Minibinder variants against a Bacillaceae homeodomain phBC6A51-type domain-containing protein

Target sequence: MTNEELKQGMKNVPVPTGLTDEQVKLAQAFVSERYTTGIKIADFCRKHNKSTETWYDWKKRPVFESYLATLRRSLVTDSEWETHEKIKQKVKSMALSEKGGVREIELYTKLFEHVVEADRQRNMEELGIVSEHEKAQDKTVEDKRNALLQRLKG

Starting binder: SSPMEQVRASAYAAAAVLSRLVPSVSREDLEKTFDEFAKKSGSALEFLDKVREFLFKVLRKHLGDVPDIQEGFLDYFDDLKAEVEEEIARNH

Structure prediction before any mutation:
């Protein structure tokens, strides 16, 4: 699937309030190019005439980071969804085990941040449907993520 | 430890994590490939670029349906490259 085909599919993803037209356009381009080519952030910014400082400032805003996560989720087809969820749960389990050397834990933490953020945004959008069991699990995972991050800082 | 020792350790950690996520991916085969990249690289940054490019292809093949996980790996290597670049600049 080409970058242009992916960007066309992303047009159906709702755009949150609080983003500029430029932010929306570059978010879609980033997710597409990152997914298809693995482009480095510095190269992406240079290609699109933006400083990396500006890009990272945008990512500090929860609405922008959440939009990126929503766009990435839109790349998963219905037929791929079960496998997608199984791998995400495995990442959560591995991160919570705290096994491995410092560099493995750093990587698990990075993976875990993306998985937890995507789940948190989906659960908030489905607020009236989320069961008490799922809310308890999400809280527990978030609490353990925070504890893991404190351990890596210390 | 040197920048090359640092990037090799991080590459081995990525191999360990990836092989646990995708059992069909051999940790030993990845490490062997990274050892060949180290022999062919004149610097830690050149080695890191080769590792990142190779791992992206593996991620696309085996985890293409989990883009959040792909993003996490790419972030890990982008952060590592920035860290190594800063260390080299400090020692210059």
């Amino acid at each position: 699937m080409t970058n242009e085909e992916l960007k066309q599919g992303m047009k159906n993803v709702p755009v949150p309030t609080g983003l500029t037209d430029e932010q929306v356009k570059l978010a879609q381009a980033f997710v597409s190019e990152r997914y298809t080519t693995g482009i480095k952030i510095a190269d992406f910014c240079r290609k699109h005439n933006k400083s990396t400082e500006t890009w990272y400032d945008w990512k500090k805003r929860p609405v922008f980071e959440s939009y990126l996560a929503t766009l990435r989720r839109s790349l998963v087809t219905d037929s791929e969804w079960e496998t997608h969820e199984k791998i995400k749960q495995k990442v959560k389990s591995m991160a919570l085990s705290e096994k491995g050397g410092v560099r493995e834990i750093e990587l698990y933490t990075k993976l875990f941040e993306h998985v937890v953020e995507a789940d948190r945004q989906r659960n908030m959008e489905e607020l009236g449907i989320v069961s008490e069991h799922e809310k308890a699990q999400d809280k527990t995972v978030e609490d353990k993520r925070n504890a893991l991050l404190q351990r890596l800082k210390g | 430890s040197s920048p090359m020792e640092q990037v090799r350790a991080s590459a081995y950690a990525a191999a360990a994590v990836l092989s646990r996520l995708v059992p069909s991916v051999s940790r030993e085969d990845l490490e062997k490939t990274f050892d060949e990249f180290a022999k062919k690289s004149g610097s830690a940054l050149e080695f890191l670029d080769k590792v990142r490019e190779f791992l992206f292809k593996v991620l696309r093949k085996h985890l293409g349906d989990v883009p959040d996980i792909q993003e996490g790996f790419l972030d890990y290597f982008d952060d590592l490259k920035a860290e190594v670049e800063e260390e080299i600049a400090r020692n210059h």

All structures and affinity changes here are computed predictions, and none was checked by experiment.

1. V66A/F73R caused a large decrease in predicted affinity. The binder's loop residue V66 had rested against target H84 and I87, and F73, in helix 4, against target L107 and L111. The variant could not be placed reliably on the target. A charge among leucines was plausibly costly, though shrinking the valine may also have mattered.

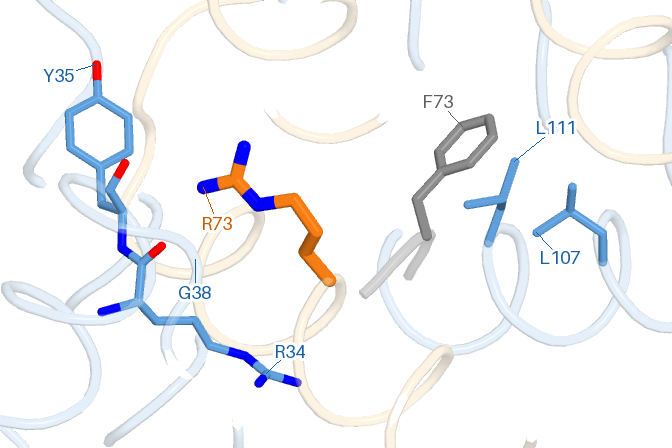
F73R overlaid on the earlier pose near target L107 and L111, with the old side chain gray, the new one orange and target residues blue. In every panel, a dashed line is a polar contact in that particular model; only those that persist from model to model count as bonds in the text.

2. L21M/Y76W left predicted affinity about the same, so the starting binder remained the current lead. In helix 1, methionine kept the leucine's contacts with target V91 and M94 but not K90. In helix 4, tryptophan stayed on target L107 and traded E106 for K110. Both replacements preserved the general character of the side chain, which may explain the tolerance.

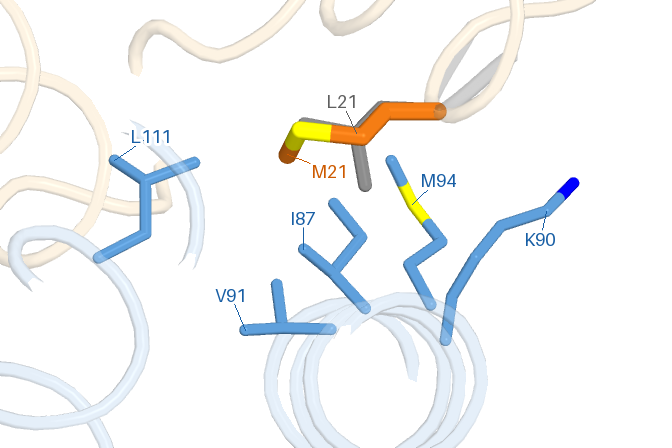
L21M with target K90, V91 and M94.

3. With F56L/E71K, predicted affinity decreased sharply. F56, in binder helix 3, had covered target T36, T37 and G38. E71, in helix 4, had formed a salt bridge with target R34 and touched R72 and H114. No dependable complex emerged. A lysine between arginines would be expected to be repelled, but the loss of the aromatic ring was not tested separately.

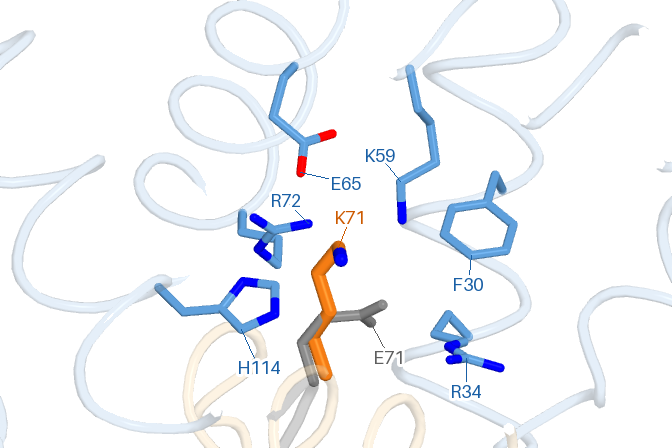
E71K overlaid on the earlier pose near target R34, R72 and H114.

4. D49G/E71I also brought a large decrease in predicted affinity. Glycine in helix 3 gave up the salt bridge to target K40, while I71 still touched target R34 and R72 but could not pair with their charges. Binder Q70 gained contact with target Y35, but S10, L21 and F56 lost their interactions with target R103, M94 and T36, respectively. Removing acids from this basic surface probably drove the decline.

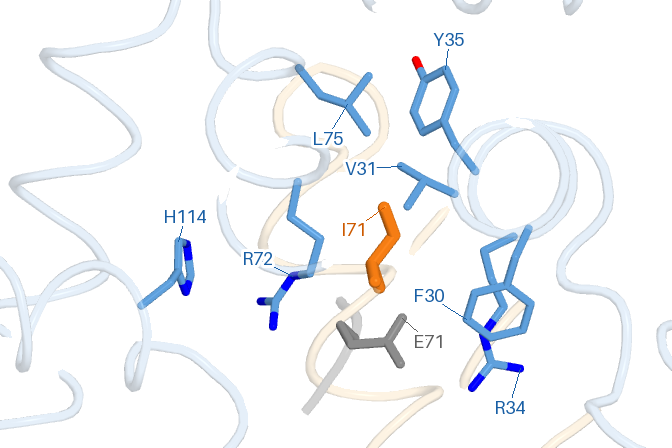
E71I with target R34, R72 and H114.

5. Predicted affinity fell steeply for R52L/G72D, whose binding mode was left uncertain. R52, in helix 3, had hydrogen-bonded to the backbone of target G38 and lain against K40, despite sitting near the like-charged R34. G72, in helix 4, had only grazed target L107, K110, L111 and H114. Either the lost hydrogen bond or an aspartate crowded against leucines could have been responsible.

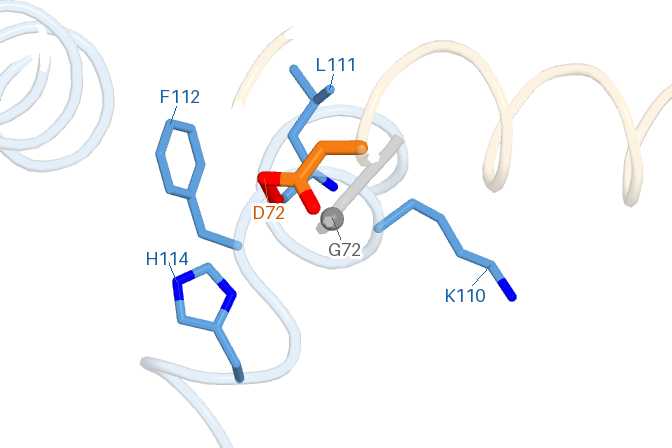
G72D with target K110, L111 and H114.

6. P23E/F56Y made no appreciable difference to predicted affinity and was not kept. The binder's loop proline had brushed target K90, and glutamate found no lasting partner. Y56 retained the ring's contacts with target T36 through G38, reached Y35, and hydrogen-bonded to the backbone of Y35, T36 and T37. Those added bonds brought no net benefit in this pairing.

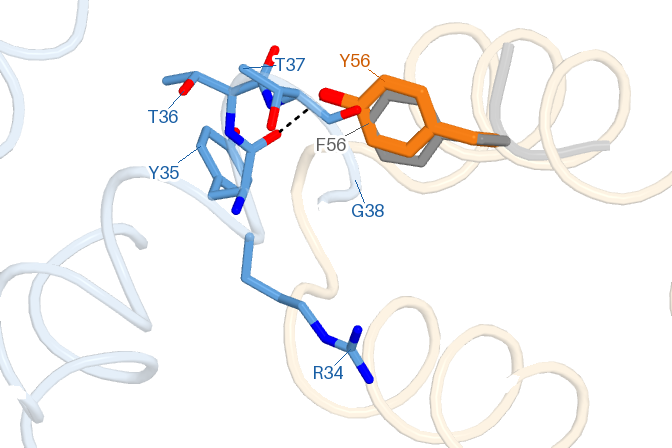
F56Y with target Y35, T36, T37 and G38.

7. For S10N/A16L, both in helix 1, predicted affinity was essentially unchanged, and the current lead stayed. N10 touched target R103 without the serine's hydrogen bond, and L16 leaned on target E104 more fully than alanine had. Binder Y76 also reached target K110, and D78 hydrogen-bonded to the backbone of target I41. The gains and the loss may have offset each other.

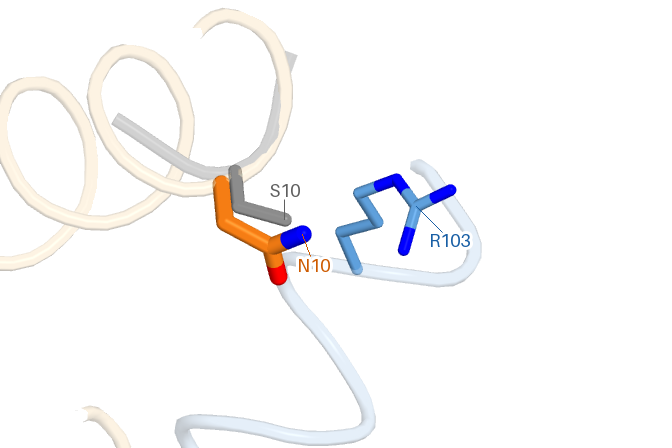
S10N with target R103.

8. V17I/Y76F increased predicted affinity and became the current lead. I17, in helix 1, met the same target residues as valine had, E104, L107 and Y108, and F76 kept the tyrosine's partners, E106 and L107. The contacts therefore did not explain the gain. An extra methylene and one less hydroxyl may have suited the nonpolar surface around L107, but neither replacement could be credited alone.

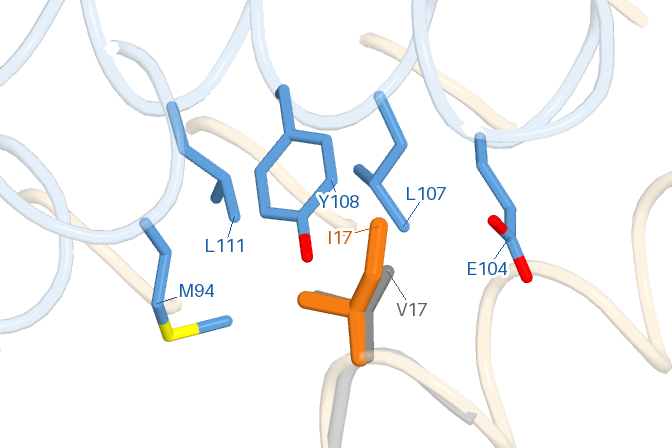
V17I with target E104, L107 and Y108.

9. F56L/F76W produced a large drop in predicted affinity. The phenylalanines had lain against target T36 through G38 and against E106 and L107, respectively, and the variant had no well-defined position on the target. Since W76 had been tolerated in variant 2 and L56 had appeared in the poor variant 3, losing the ring at 56 was the likelier cause.

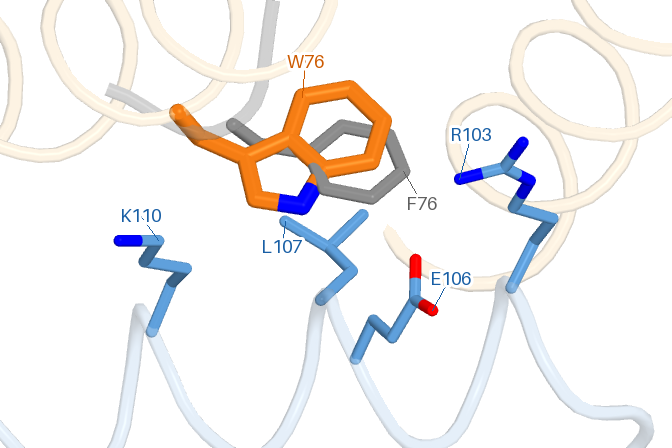
F76W overlaid on the earlier pose near target E106, L107 and K110.

10. R60E/L80M lowered predicted affinity greatly. R60, in helix 3, had hydrogen-bonded to the backbone of target Y35, whereas L80, in helix 4, had only skimmed target R103. The modelled complex was too uncertain to show new contacts. Glutamate cannot donate a hydrogen bond as arginine does, which made the charge reversal the more obvious suspect.

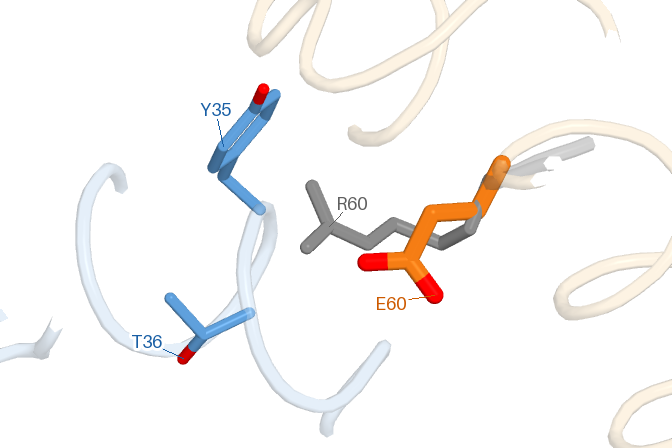
R60E overlaid on the earlier pose near target Y35 and T36.

11. A14W/E71H decreased predicted affinity by a wide margin and gave no trustworthy docking arrangement. A14, in helix 1, had been just within reach of target L107, where tryptophan may not have had room. Histidine at 71 also removed the charge that had paired with target R34, as the earlier lysine and isoleucine had.

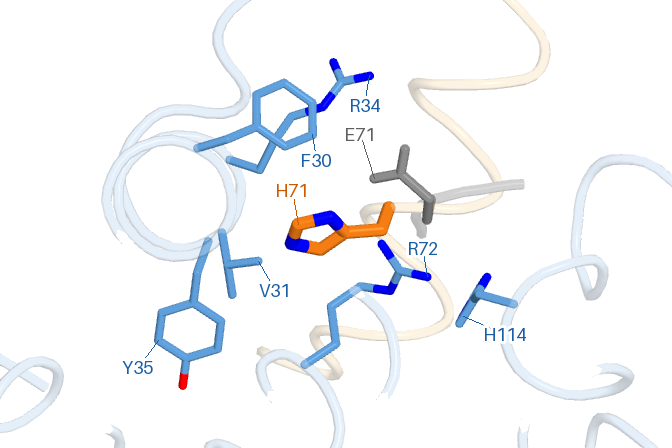
E71H with target R34, R72 and H114.

12. Under G72H/L74Q, predicted affinity again dropped heavily. G72 had faced target L107, K110, L111 and H114 with no side chain, and L74, also in helix 4, had rested on target R34. The variant's placement was unresolved. Histidine may have obstructed the close approach of the helices, and glutamine may have been a poorer partner for the arginine's aliphatic stem.

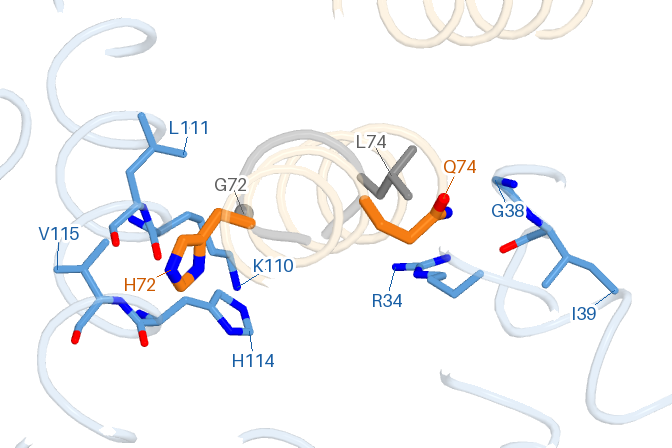
G72H and L74Q overlaid on the earlier pose near target R34, K110, L111 and H114.

13. Predicted affinity increased with S10A/V66H, and both replacements joined I17 and F76 in the current lead. A10 touched target R103 without hydrogen-bonding, and H66 kept target I87 but left H84. Nearby binder residues took over: Q6 hydrogen-bonded to R103, D68 hydrogen-bonded to H84, and I69 reached I87. Meanwhile, binder L21 lost target K90 and V91, and L63 lost I87. The gain may have come from this rearrangement, helped by alanine's preference for helices.

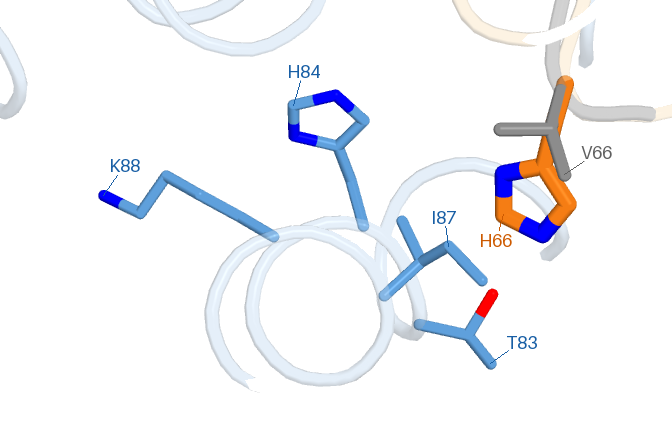
V66H with target H84 and I87.

14. G72L/E83D led to a large decrease in predicted affinity. L72 pressed against target K110, L111 and H114, while the shorter D83, in helix 4, lost the glutamate's salt bridge to target R103. Binder R20 and L21 shifted their contacts, and the hydrogen bonds from Q6 to target R103 and from D68 to target H84 disappeared. Together with variants 5 and 12, this suggested that added bulk at 72 disturbed the fit.

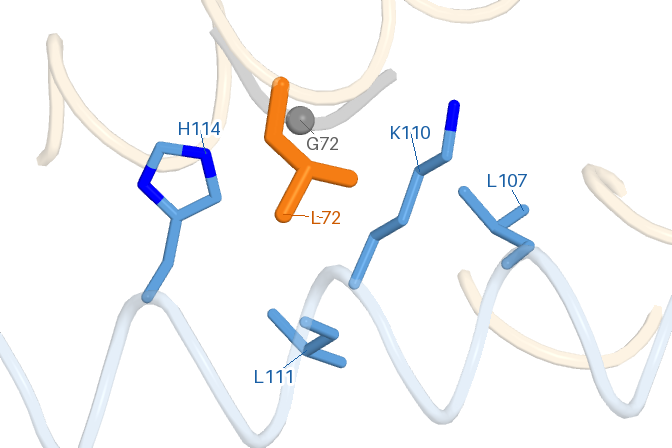
G72L with target K110, L111 and H114.

15. D68Y/D75L, both in helix 4, reduced predicted affinity severely. D68 had hydrogen-bonded to target H84 and touched H114, V115 and A118. Tyrosine instead lay against target R72, R73, W81 and H84, hydrogen-bonding to the backbone of A69 and R73. L75 stayed beside target K110 and H114 but lost the salt bridge to R34 and the hydrogen bond to H114. The new aromatic contacts apparently did not make up for the missing acids.

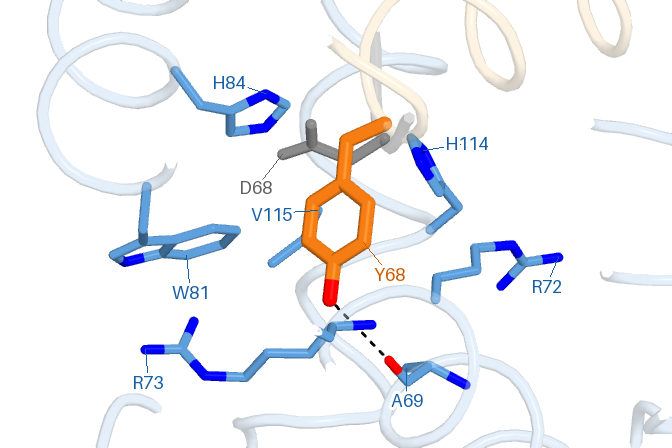
D68Y with target R72, R73, W81 and H84.

16. F56Y/E71K gave a steep decrease in predicted affinity, with no reliable bound structure. Tyrosine had been accommodated beside target T36 through G38 in variant 6. That pointed to K71, which put a positive charge where glutamate had paired with target R34.

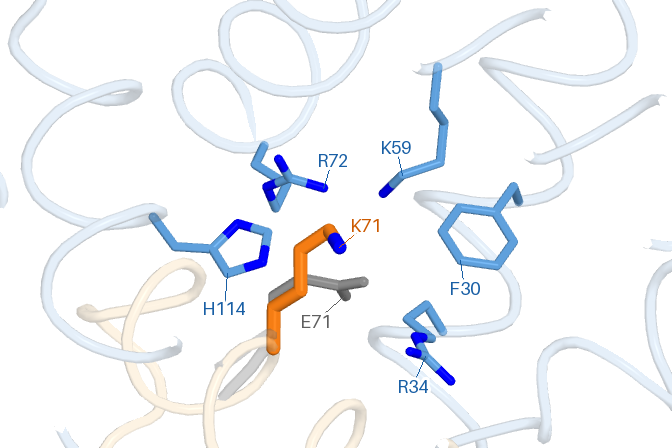
E71K overlaid on the earlier pose near target R34, R72 and H114.

17. Predicted affinity held roughly level with D65N/D79E, which was not carried forward. N65, in the binder's loop, still touched target E80, and E79, in helix 4, kept the salt bridge to target K110. Binder D75 switched its salt bridge from target R34 to K110, H66 reached target H84, and D68 and I69 lost target H114 and L111, respectively. These conservative replacements seemed mainly to redistribute contacts.

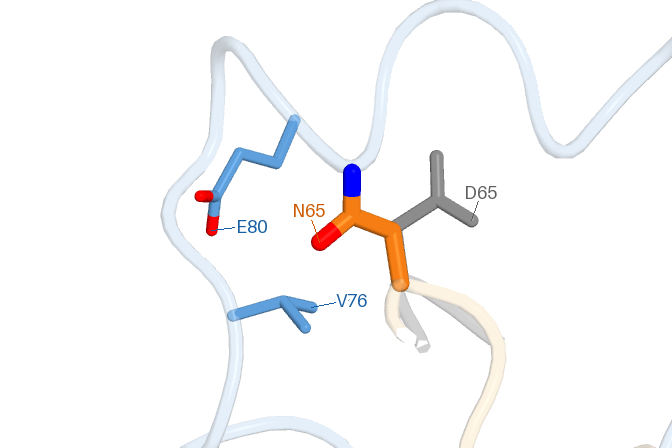
D65N with target V76 and E80.

18. L21W/F73M decreased predicted affinity. W21 extended the leucine's contact with target M94 to K90, V91 and L111, but M73 kept only target L107, and both it and binder I69 lost L111. New polar contacts, including a salt bridge from binder R20 to target E104, did not compensate. Tryptophan may have displaced its neighbors, or methionine may have filled the site less well than a ring.

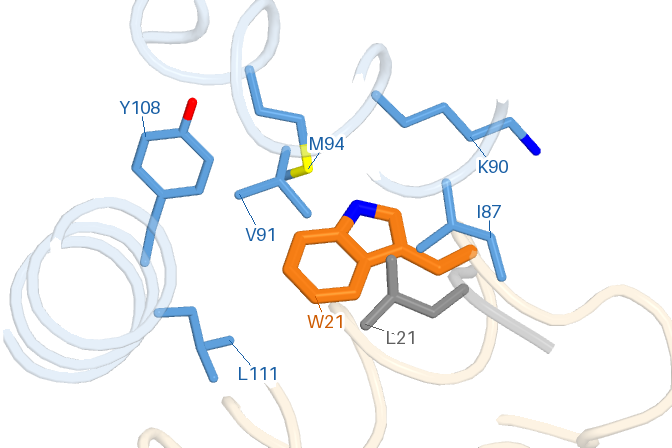
L21W with target K90, V91, M94 and L111.

The best design was variant 13, which carried S10A/V17I/V66H/Y76F and showed a large increase in predicted affinity over the start.

Final binder: SSPMEQVRAAAYAAAAILSRLVPSVSREDLEKTFDEFAKKSGSALEFLDKVREFLFKVLRKHLGDHPDIQEGFLDFFDDLKAEVEEEIARNH

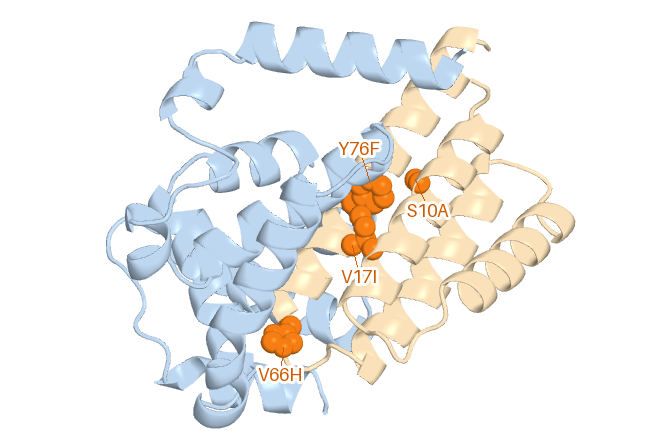
The final complex, with the target pale blue, the binder pale orange and side chains that differ from the start as orange spheres.

Because replacements came in pairs, preferences at single positions remain inferences. The predictions favor nonpolar cover for the target surface around L107, Y108 and L111, supplied by binder I17, I69, F73 and F76, with glycine at 72 leaving room for a close approach. They also favor acids facing the target's basic residues: above all E71 for R34, along with D75 and D78 there, D49 for K40, either acid at 79 for K110, and E83 for R103. Binder D68 supplies a hydrogen bond to target H84.

Along target Y35 through G38, the predictions favor an aromatic ring at binder position 56, flanked by R52 and R60 as backbone hydrogen-bond donors. Alanine at 10 and histidine at 66 were favored together, while conservative replacements at 21, 65 and 79 were tolerated. The changes to avoid are removing or reversing the charge at 71, adding a side chain at 72, and probably giving up the rings at 56 and 73 or crowding position 14.